Q: What is the target, and where does the binder sit?

A: It is a DNA-binding response regulator of the NarL/FixJ family from Actinomycetes, possibly just one domain. The site is a charged helical surface with hydrophobic patches and flanking loops. The structures and binding changes here are all computed, not measured.

Q: Here is the target sequence: MAYALGERTAHPDELDGECLTKREREIAVLVGEGLSNRDIAAELVISARTVETHVRHLMTKLGAGNRTQIATWVVATNG

The starting antibody Fv, numbered sequentially along each chain, is: VH: QVQLVQSGAEVKKPGASVKVSCKASGYTFTDASMVWVRQAPGQGLEWMGDLNINIGLIFYSENFKGRVTMTRDTSTSTVYMELSSLRSEDTAVYYCARIRLEDSSIDHWGQGTLVTVSS VL: DIQMTQSPSSLSASVGDRVTITCQASQDVGKQLSWYQQKPGKAPKLLIYYADNLADGVPSRFSGSGSGQDYTLTISSLQPEDFATYYCLQNGYVPSTFGQGTKLEIK

Here is the predicted structure of the unmutated complex.
Amino acid sequence: MAYALGERTAHPDELDGECLTKREREIAVLVGEGLSNRDIAAELVISARTVETHVRHLMTKLGAGNRTQIATWVVATNG
Amino acid sequence: QVQLVQSGAEVKKPGASVKVSCKASGYTFTDASMVWVRQAPGQGLEWMGDLNINIGLIFYSENFKGRVTMTRDTSTSTVYMELSSLRSEDTAVYYCARIRLEDSSIDHWGQGTLVTVSS
Amino acid sequence: DIQMTQSPSSLSASVGDRVTITCQASQDVGKQLSWYQQKPGKAPKLLIYYADNLADGVPSRFSGSGSGQDYTLTISSLQPEDFATYYCLQNGYVPSTFGQGTKLEIK
């Protein structure tokens, strides 16, 4: 899957009051594709616990109450 | 042992493009990200962009206004950086370097590629 | 963008001195901060990652500390081979940003 969508077409830090880390943006993209934390951990070569921590921080930063709301943000931001 | 071997020095005229290659060995190519950093003569280090090799996600510096294209070829364990519409200000050493996914550190650097842009 | 301001821009010190170089981020970078050494004509070399972890093969006289916006690289007993330029990097946020560098000269 080619992700030219991760390029800087928008400035997320201008939109939500806190900027997303590079890792959080990578995880958000994979959440938007429907991957589980286990699958994300395999794709990014990190532990599932680390993914859980990043997803929690991502939800806080986006004001998202669930993974579907993260996926909605990804579609709205990256097109 | 990790090695990043870059293509050789280039001399270009303004308006041309340059494509620098970086061949990785000694590790599983898809287990890391790659960063491109340049350094103009006597200047500091300037981030150009990152490419996560496995998922194909790219972050570009806005300073290059879309003139940079990063690609990868997993079959040859090689990344490429192409800079278009060259100007004399683009004269620099261009480095590829490996980003460890665990901690985002840049733990291995290529030898650098001098690109000289002159009229 | 997160600005990384290094202090001092340059300094001279004697062999055996304790040297401290600081890096201030314009925003909290959550220890996503690393330190690099660059000698003339060479690629940079990783010294410290995640603010305070010593990279493999780096002498123990190098150490890092800090959190939030304020980070420090310390060389406890300066050696002649430590003549170099030192850079901090925040690599957690886009765009990734280097400090402007600190040139260390040995007296």

True or false: heavy D50N + heavy N52S would boost predicted affinity for the target.

A: False; predicted affinity goes down. In the starting design, our first baseline, heavy D50 forms a salt bridge with target K22, and heavy N52 hydrogen-bonds to target E26. The mutant cannot be placed reliably. Losing the charge or shortening the hydrogen-bond donor could each be responsible. The baseline stays.

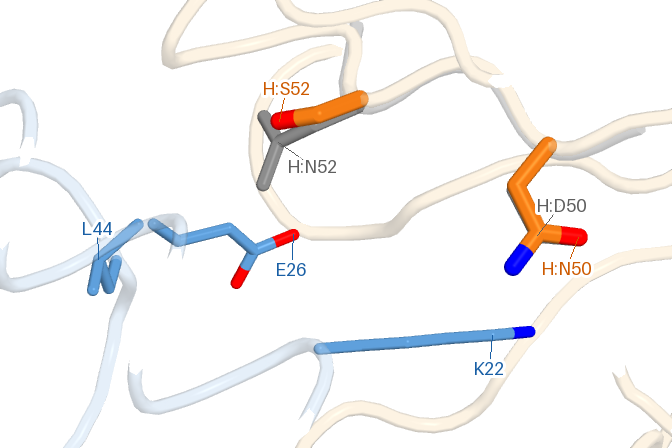
Heavy D50N + heavy N52S overlaid on the earlier pose near target K22, E26 and L44, with old side chains gray, new ones orange and target residues blue. Here and below, any dashes link polar atoms that lie close in one sampled model; the discussion ignores those that don't recur across predictions.

Q: How would you describe the impact of heavy I55L on binding?

A: Strongly negative, by prediction. Heavy I55, in CDR-H2, nestles against target E26, L30 and L44, whereas leucine leaves the binder's position uncertain. The two are equal in size but branch differently, so this patch probably demands a particular shape. Isoleucine stays.

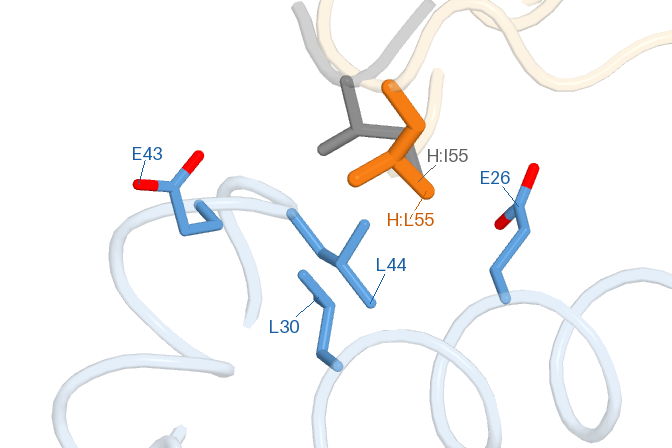
Heavy I55L beside target E26, L30, E43 and L44.

Q: Would heavy L57W + light Y93I strengthen the modelled grip?

A: No, the modelled grip is far weaker. Heavy L57 rests against target E26, and light Y93 lies along the target's C19, L20 and T21 loop. No dependable arrangement emerges for the mutant. Adding a bulky ring at one spot and removing a ring at the other could each do harm, and neither replacement is kept.

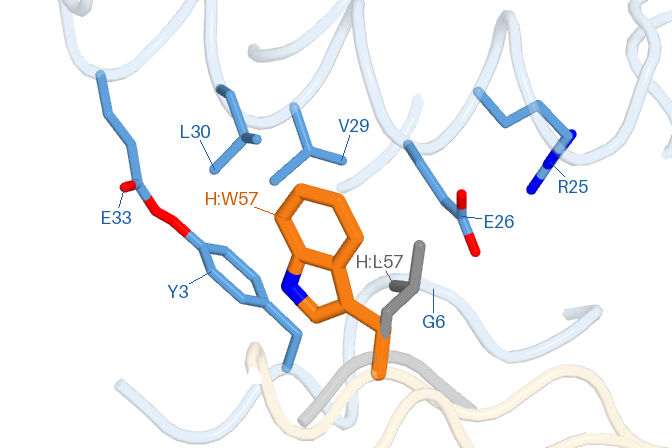
Heavy L57W overlaid on the earlier pose near target R25, E26, V29 and L30.

Q: True or false: heavy S104M would raise predicted affinity.

A: True, predicted affinity goes up. Heavy S104, in CDR-H3, has no lasting contact with the target, but methionine reaches target K22. Lysine has a long hydrocarbon stem beneath its charge, and a flexible nonpolar side chain plausibly gains by covering it. This mutant becomes the baseline.

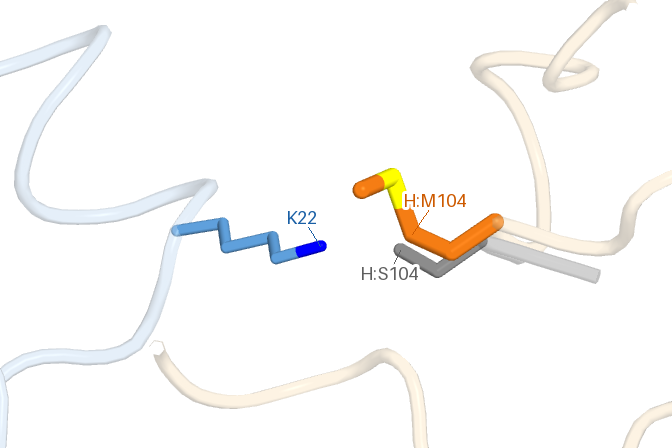
Heavy S104M beside target K22.

Q: What impact does heavy M34Y + heavy L101G have on binding?

A: Negligible, most likely, going by the prediction. Heavy 34 makes no lasting target contact either way, and glycine preserves heavy L101's backbone hydrogen bond to target R23. Heavy E102 gains contact with target I46 and hydrogen bonds to target T50 and the S47 backbone. Meanwhile, heavy N52 and N54 lose hydrogen bonds to target E26 and E43, respectively, and heavy L57 leaves target V29. Gains and losses seem to cancel, and the baseline stands.

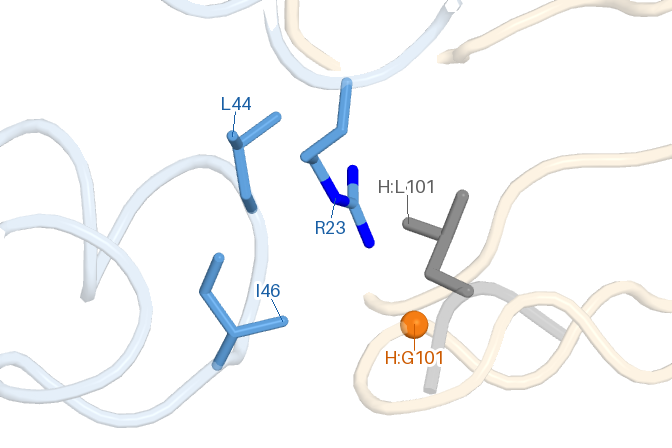
Heavy L101G near target R23, L44 and I46.

Q: Would light G92L tighten the predicted hold on the target?

A: No, predicted binding stays roughly where it was. Light 92, in CDR-L3, forms a backbone-to-backbone hydrogen bond with target K22 as either residue. Leucine adds contact with target T21, and heavy L101 picks up target L44, without evident benefit. The backbone appears to do the work here, and glycine stays.

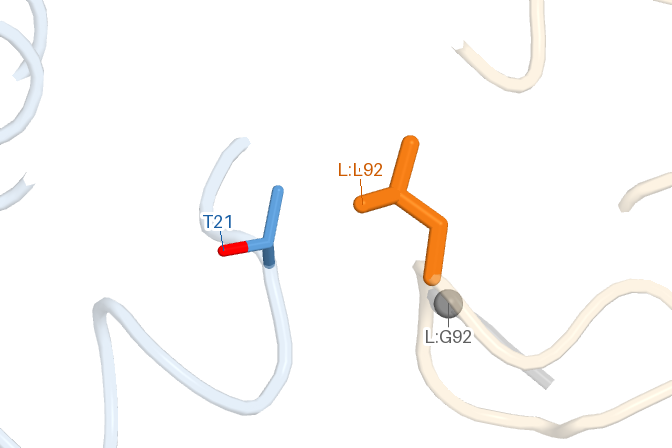
Light G92L beside target T21.

Q: True or false: heavy L57Y would boost computed affinity.

A: False; computed affinity stays about level. Tyrosine leans on target E26 and V29 just as leucine does. The position evidently has room for this ring but gains little from it, so the baseline is unchanged.

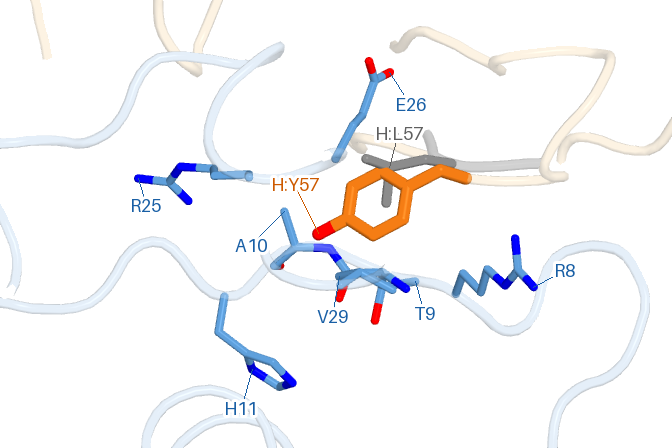
Heavy L57Y near target T9, A10, R25, E26 and V29.

Q: How would you describe the effect of heavy S33N + heavy L101I?

A: Negative for predicted binding. Heavy 33 only grazes target E26 before and after, and heavy 101 retains its backbone hydrogen bond to target R23. These contacts do not explain the decline, and neither replacement is carried forward.

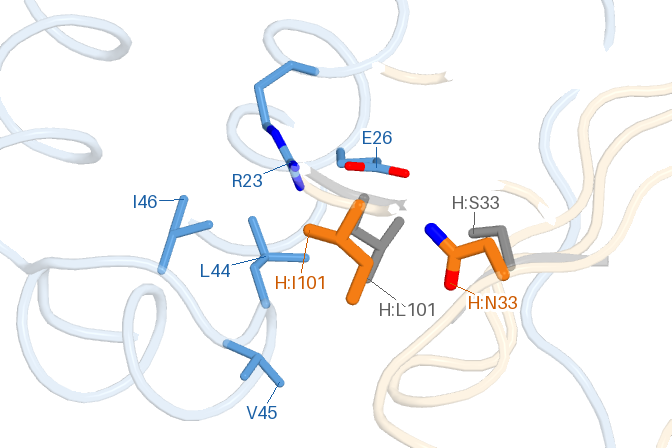
Heavy S33N + heavy L101I near target R23, E26, L44 and V45, with the old binder overlaid on the new pose.

Q: Would heavy I55V + light Y93L strengthen the modelled grip?

A: No, it weakens the modelled grip greatly. Heavy I55 covers target E26, L30 and L44, while light Y93 covers target L20 and T21. With both side chains smaller, the binder has no clear placement. Either could be at fault, though the result fits the earlier sensitivity of heavy 55 to shape. The baseline holds.

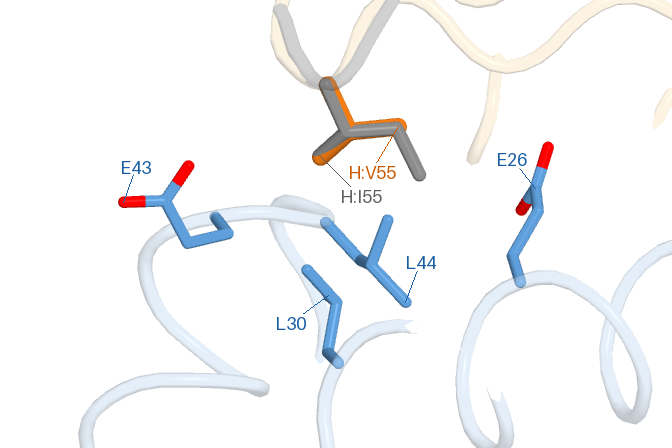
Heavy I55V overlaid on the earlier pose near target E26, L30, E43 and L44.

Q: True or false: heavy N54G + heavy I106V would increase predicted affinity.

A: True, predicted affinity rises. Heavy N54 hydrogen-bonds to target E43 and its backbone, whereas glycine merely brushes that residue. Heavy 106 has no lasting target contact in either form. However, heavy I55 now reaches target E43, and heavy L101 settles against target L44 and V45. Closer packing may outweigh the lost hydrogen bonds, though neither replacement can be credited alone. Both enter the baseline.

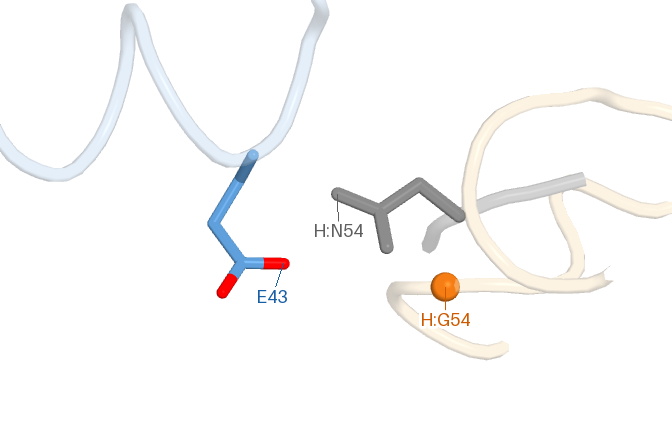
Heavy N54G beside target E43.

Q: How does light N91T + light G92S affect binding?

A: Negatively, according to the prediction. Light N91 hydrogen-bonds to target K22, but the shorter threonine hardly reaches it. Serine preserves the backbone bond at light 92. Light S96 also loses its hydrogen bond to target K22, heavy N52 loses its bond to target E26, and heavy I55 slips off that glutamate. A disturbed polar network around the lysine is a plausible cause. Neither replacement is kept.

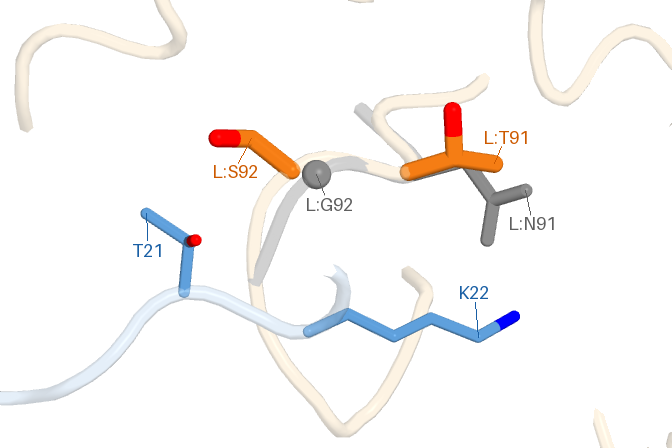
Light N91T + light G92S beside target T21 and K22.

Q: Would heavy L57K + light G92S strengthen the predicted grip?

A: Yes, it strengthens predicted binding, and the pose shifts. Heavy L57 touches target T9, A10, E26 and V29. Lysine retains the latter pair and hydrogen-bonds to the backbone of target N78 and G79, despite sitting near the positive target R25. Light S92 keeps the backbone bond to target K22, heavy N52 presses against target E26, and light D1 approaches the similarly negative target E18. Lysine's nonpolar stem and polar tip offer a plausible explanation, but its contribution is not isolated. Both replacements join the baseline.

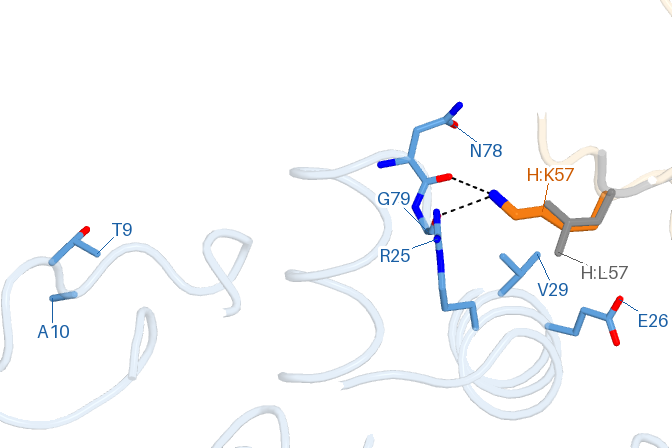
Heavy L57K among target R25, E26, V29, N78 and G79.

Q: True or false: light S92A would boost modelled affinity.

A: False; modelled affinity stays about level. The backbone bond to target K22 survives, and light D1 no longer sits close to target E18. The serine hydroxyl seems dispensable, consistent with a position that works through its backbone. The baseline keeps serine.

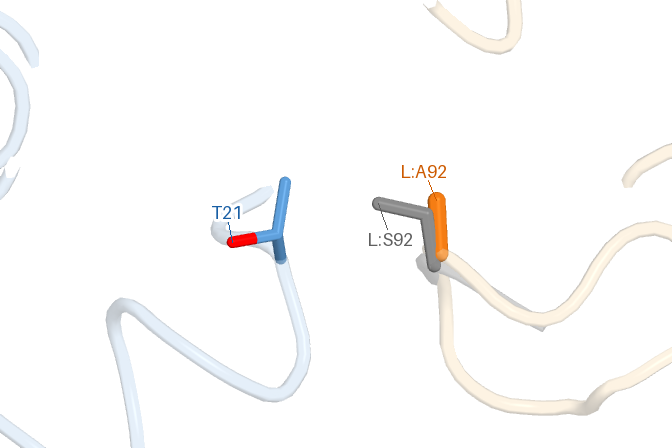
Light S92A beside target T21.

Q: How would you describe the impact of heavy N52R?

A: Strongly negative for predicted binding. Heavy N52 both hydrogen-bonds to target E26 and lies against it, while the arginine mutant has no trustworthy pose. Arginine might seem a natural partner for glutamate, but it is probably too long for this space, and target R23 is nearby with the same charge. Asparagine stays.

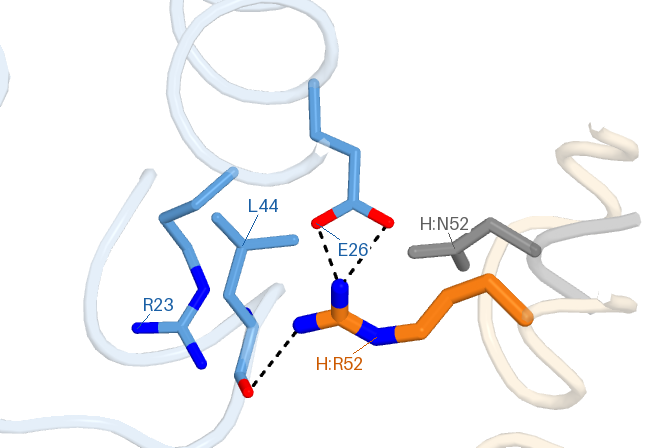
Heavy N52R near target R23, E26 and L44.

Q: Would heavy K57Y + light N91Y improve the computed grip?

A: No, the computed grip is much weaker. The replacements remove the lysine that bonds to the target's N78 and G79 backbone and the asparagine that bonds to target K22, and the placement becomes uncertain. Tyrosine is tolerated at heavy 57 in an earlier baseline, which casts suspicion on crowding at light 91, without settling it. Neither is adopted.

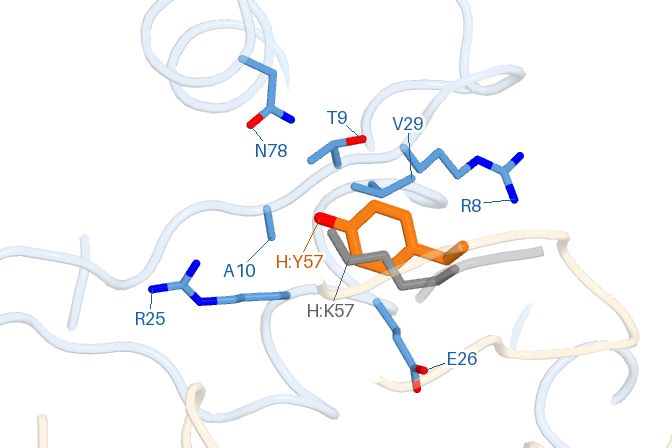
Heavy K57Y near target R25, E26, V29 and N78.

Q: True or false: light Y93L would raise predicted affinity.

A: False; predicted affinity falls sharply. Tyrosine lies against target L20 and T21, whereas leucine, in a shifted pose, only skims target R38. Heavy K57 loses target V29, heavy L101 stops resting against target R23, and light D1 moves away from target E18. The broad ring probably helps orient the whole binder, which fits the poor predictions for every mutant lacking it. Tyrosine stays.

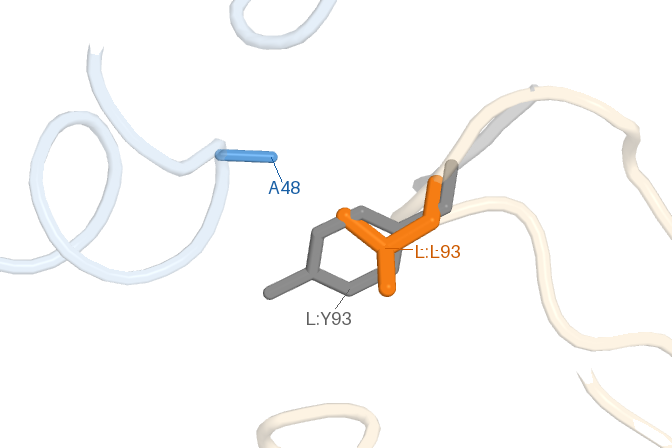
Light Y93L near target A48, with the old binder overlaid on the new pose.

Q: Which design comes out best overall?

A: The baseline carrying heavy N54G + heavy L57K + heavy S104M + heavy I106V + light G92S. It is predicted to bind far better than the start, with a confidently modelled interface.

Its sequence is: VH: QVQLVQSGAEVKKPGASVKVSCKASGYTFTDASMVWVRQAPGQGLEWMGDLNIGIGKIFYSENFKGRVTMTRDTSTSTVYMELSSLRSEDTAVYYCARIRLEDMSVDHWGQGTLVTVSS VL: DIQMTQSPSSLSASVGDRVTITCQASQDVGKQLSWYQQKPGKAPKLLIYYADNLADGVPSRFSGSGSGQDYTLTISSLQPEDFATYYCLQNSYVPSTFGQGTKLEIK

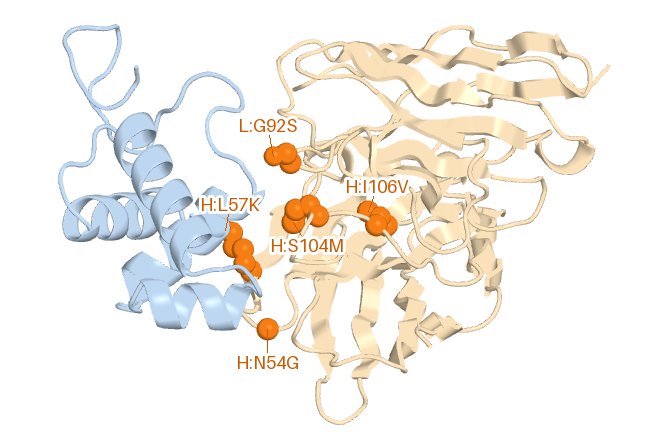
The whole final complex, with the target pale blue, the binder pale orange and side chains that differ from the start as orange spheres.

Q: What does this target want from a binder?

A: The predictions favor surrounding target K22 with complementary chemistry: an acid at heavy 50, hydrogen-bonding side chains at light 91 and 96, and nonpolar cover from heavy M104, heavy F59 and light V94. Light 92 contributes its backbone and tolerates several side chains.

They also favor a compact asparagine at heavy 52 for target E26, isoleucine at heavy 55 for target L30 and L44, and tyrosine at light 93 for target L20 and T21. Heavy L101 meets target R23, L44 and V45. Lysine at heavy 57 and glycine at heavy 54 look useful, though each arrives with another replacement.

The predictions argue against arginine at heavy 52, disturbing the polar partners of target K22, and trading heavy I55 or light Y93 for leucine, however mild those replacements look.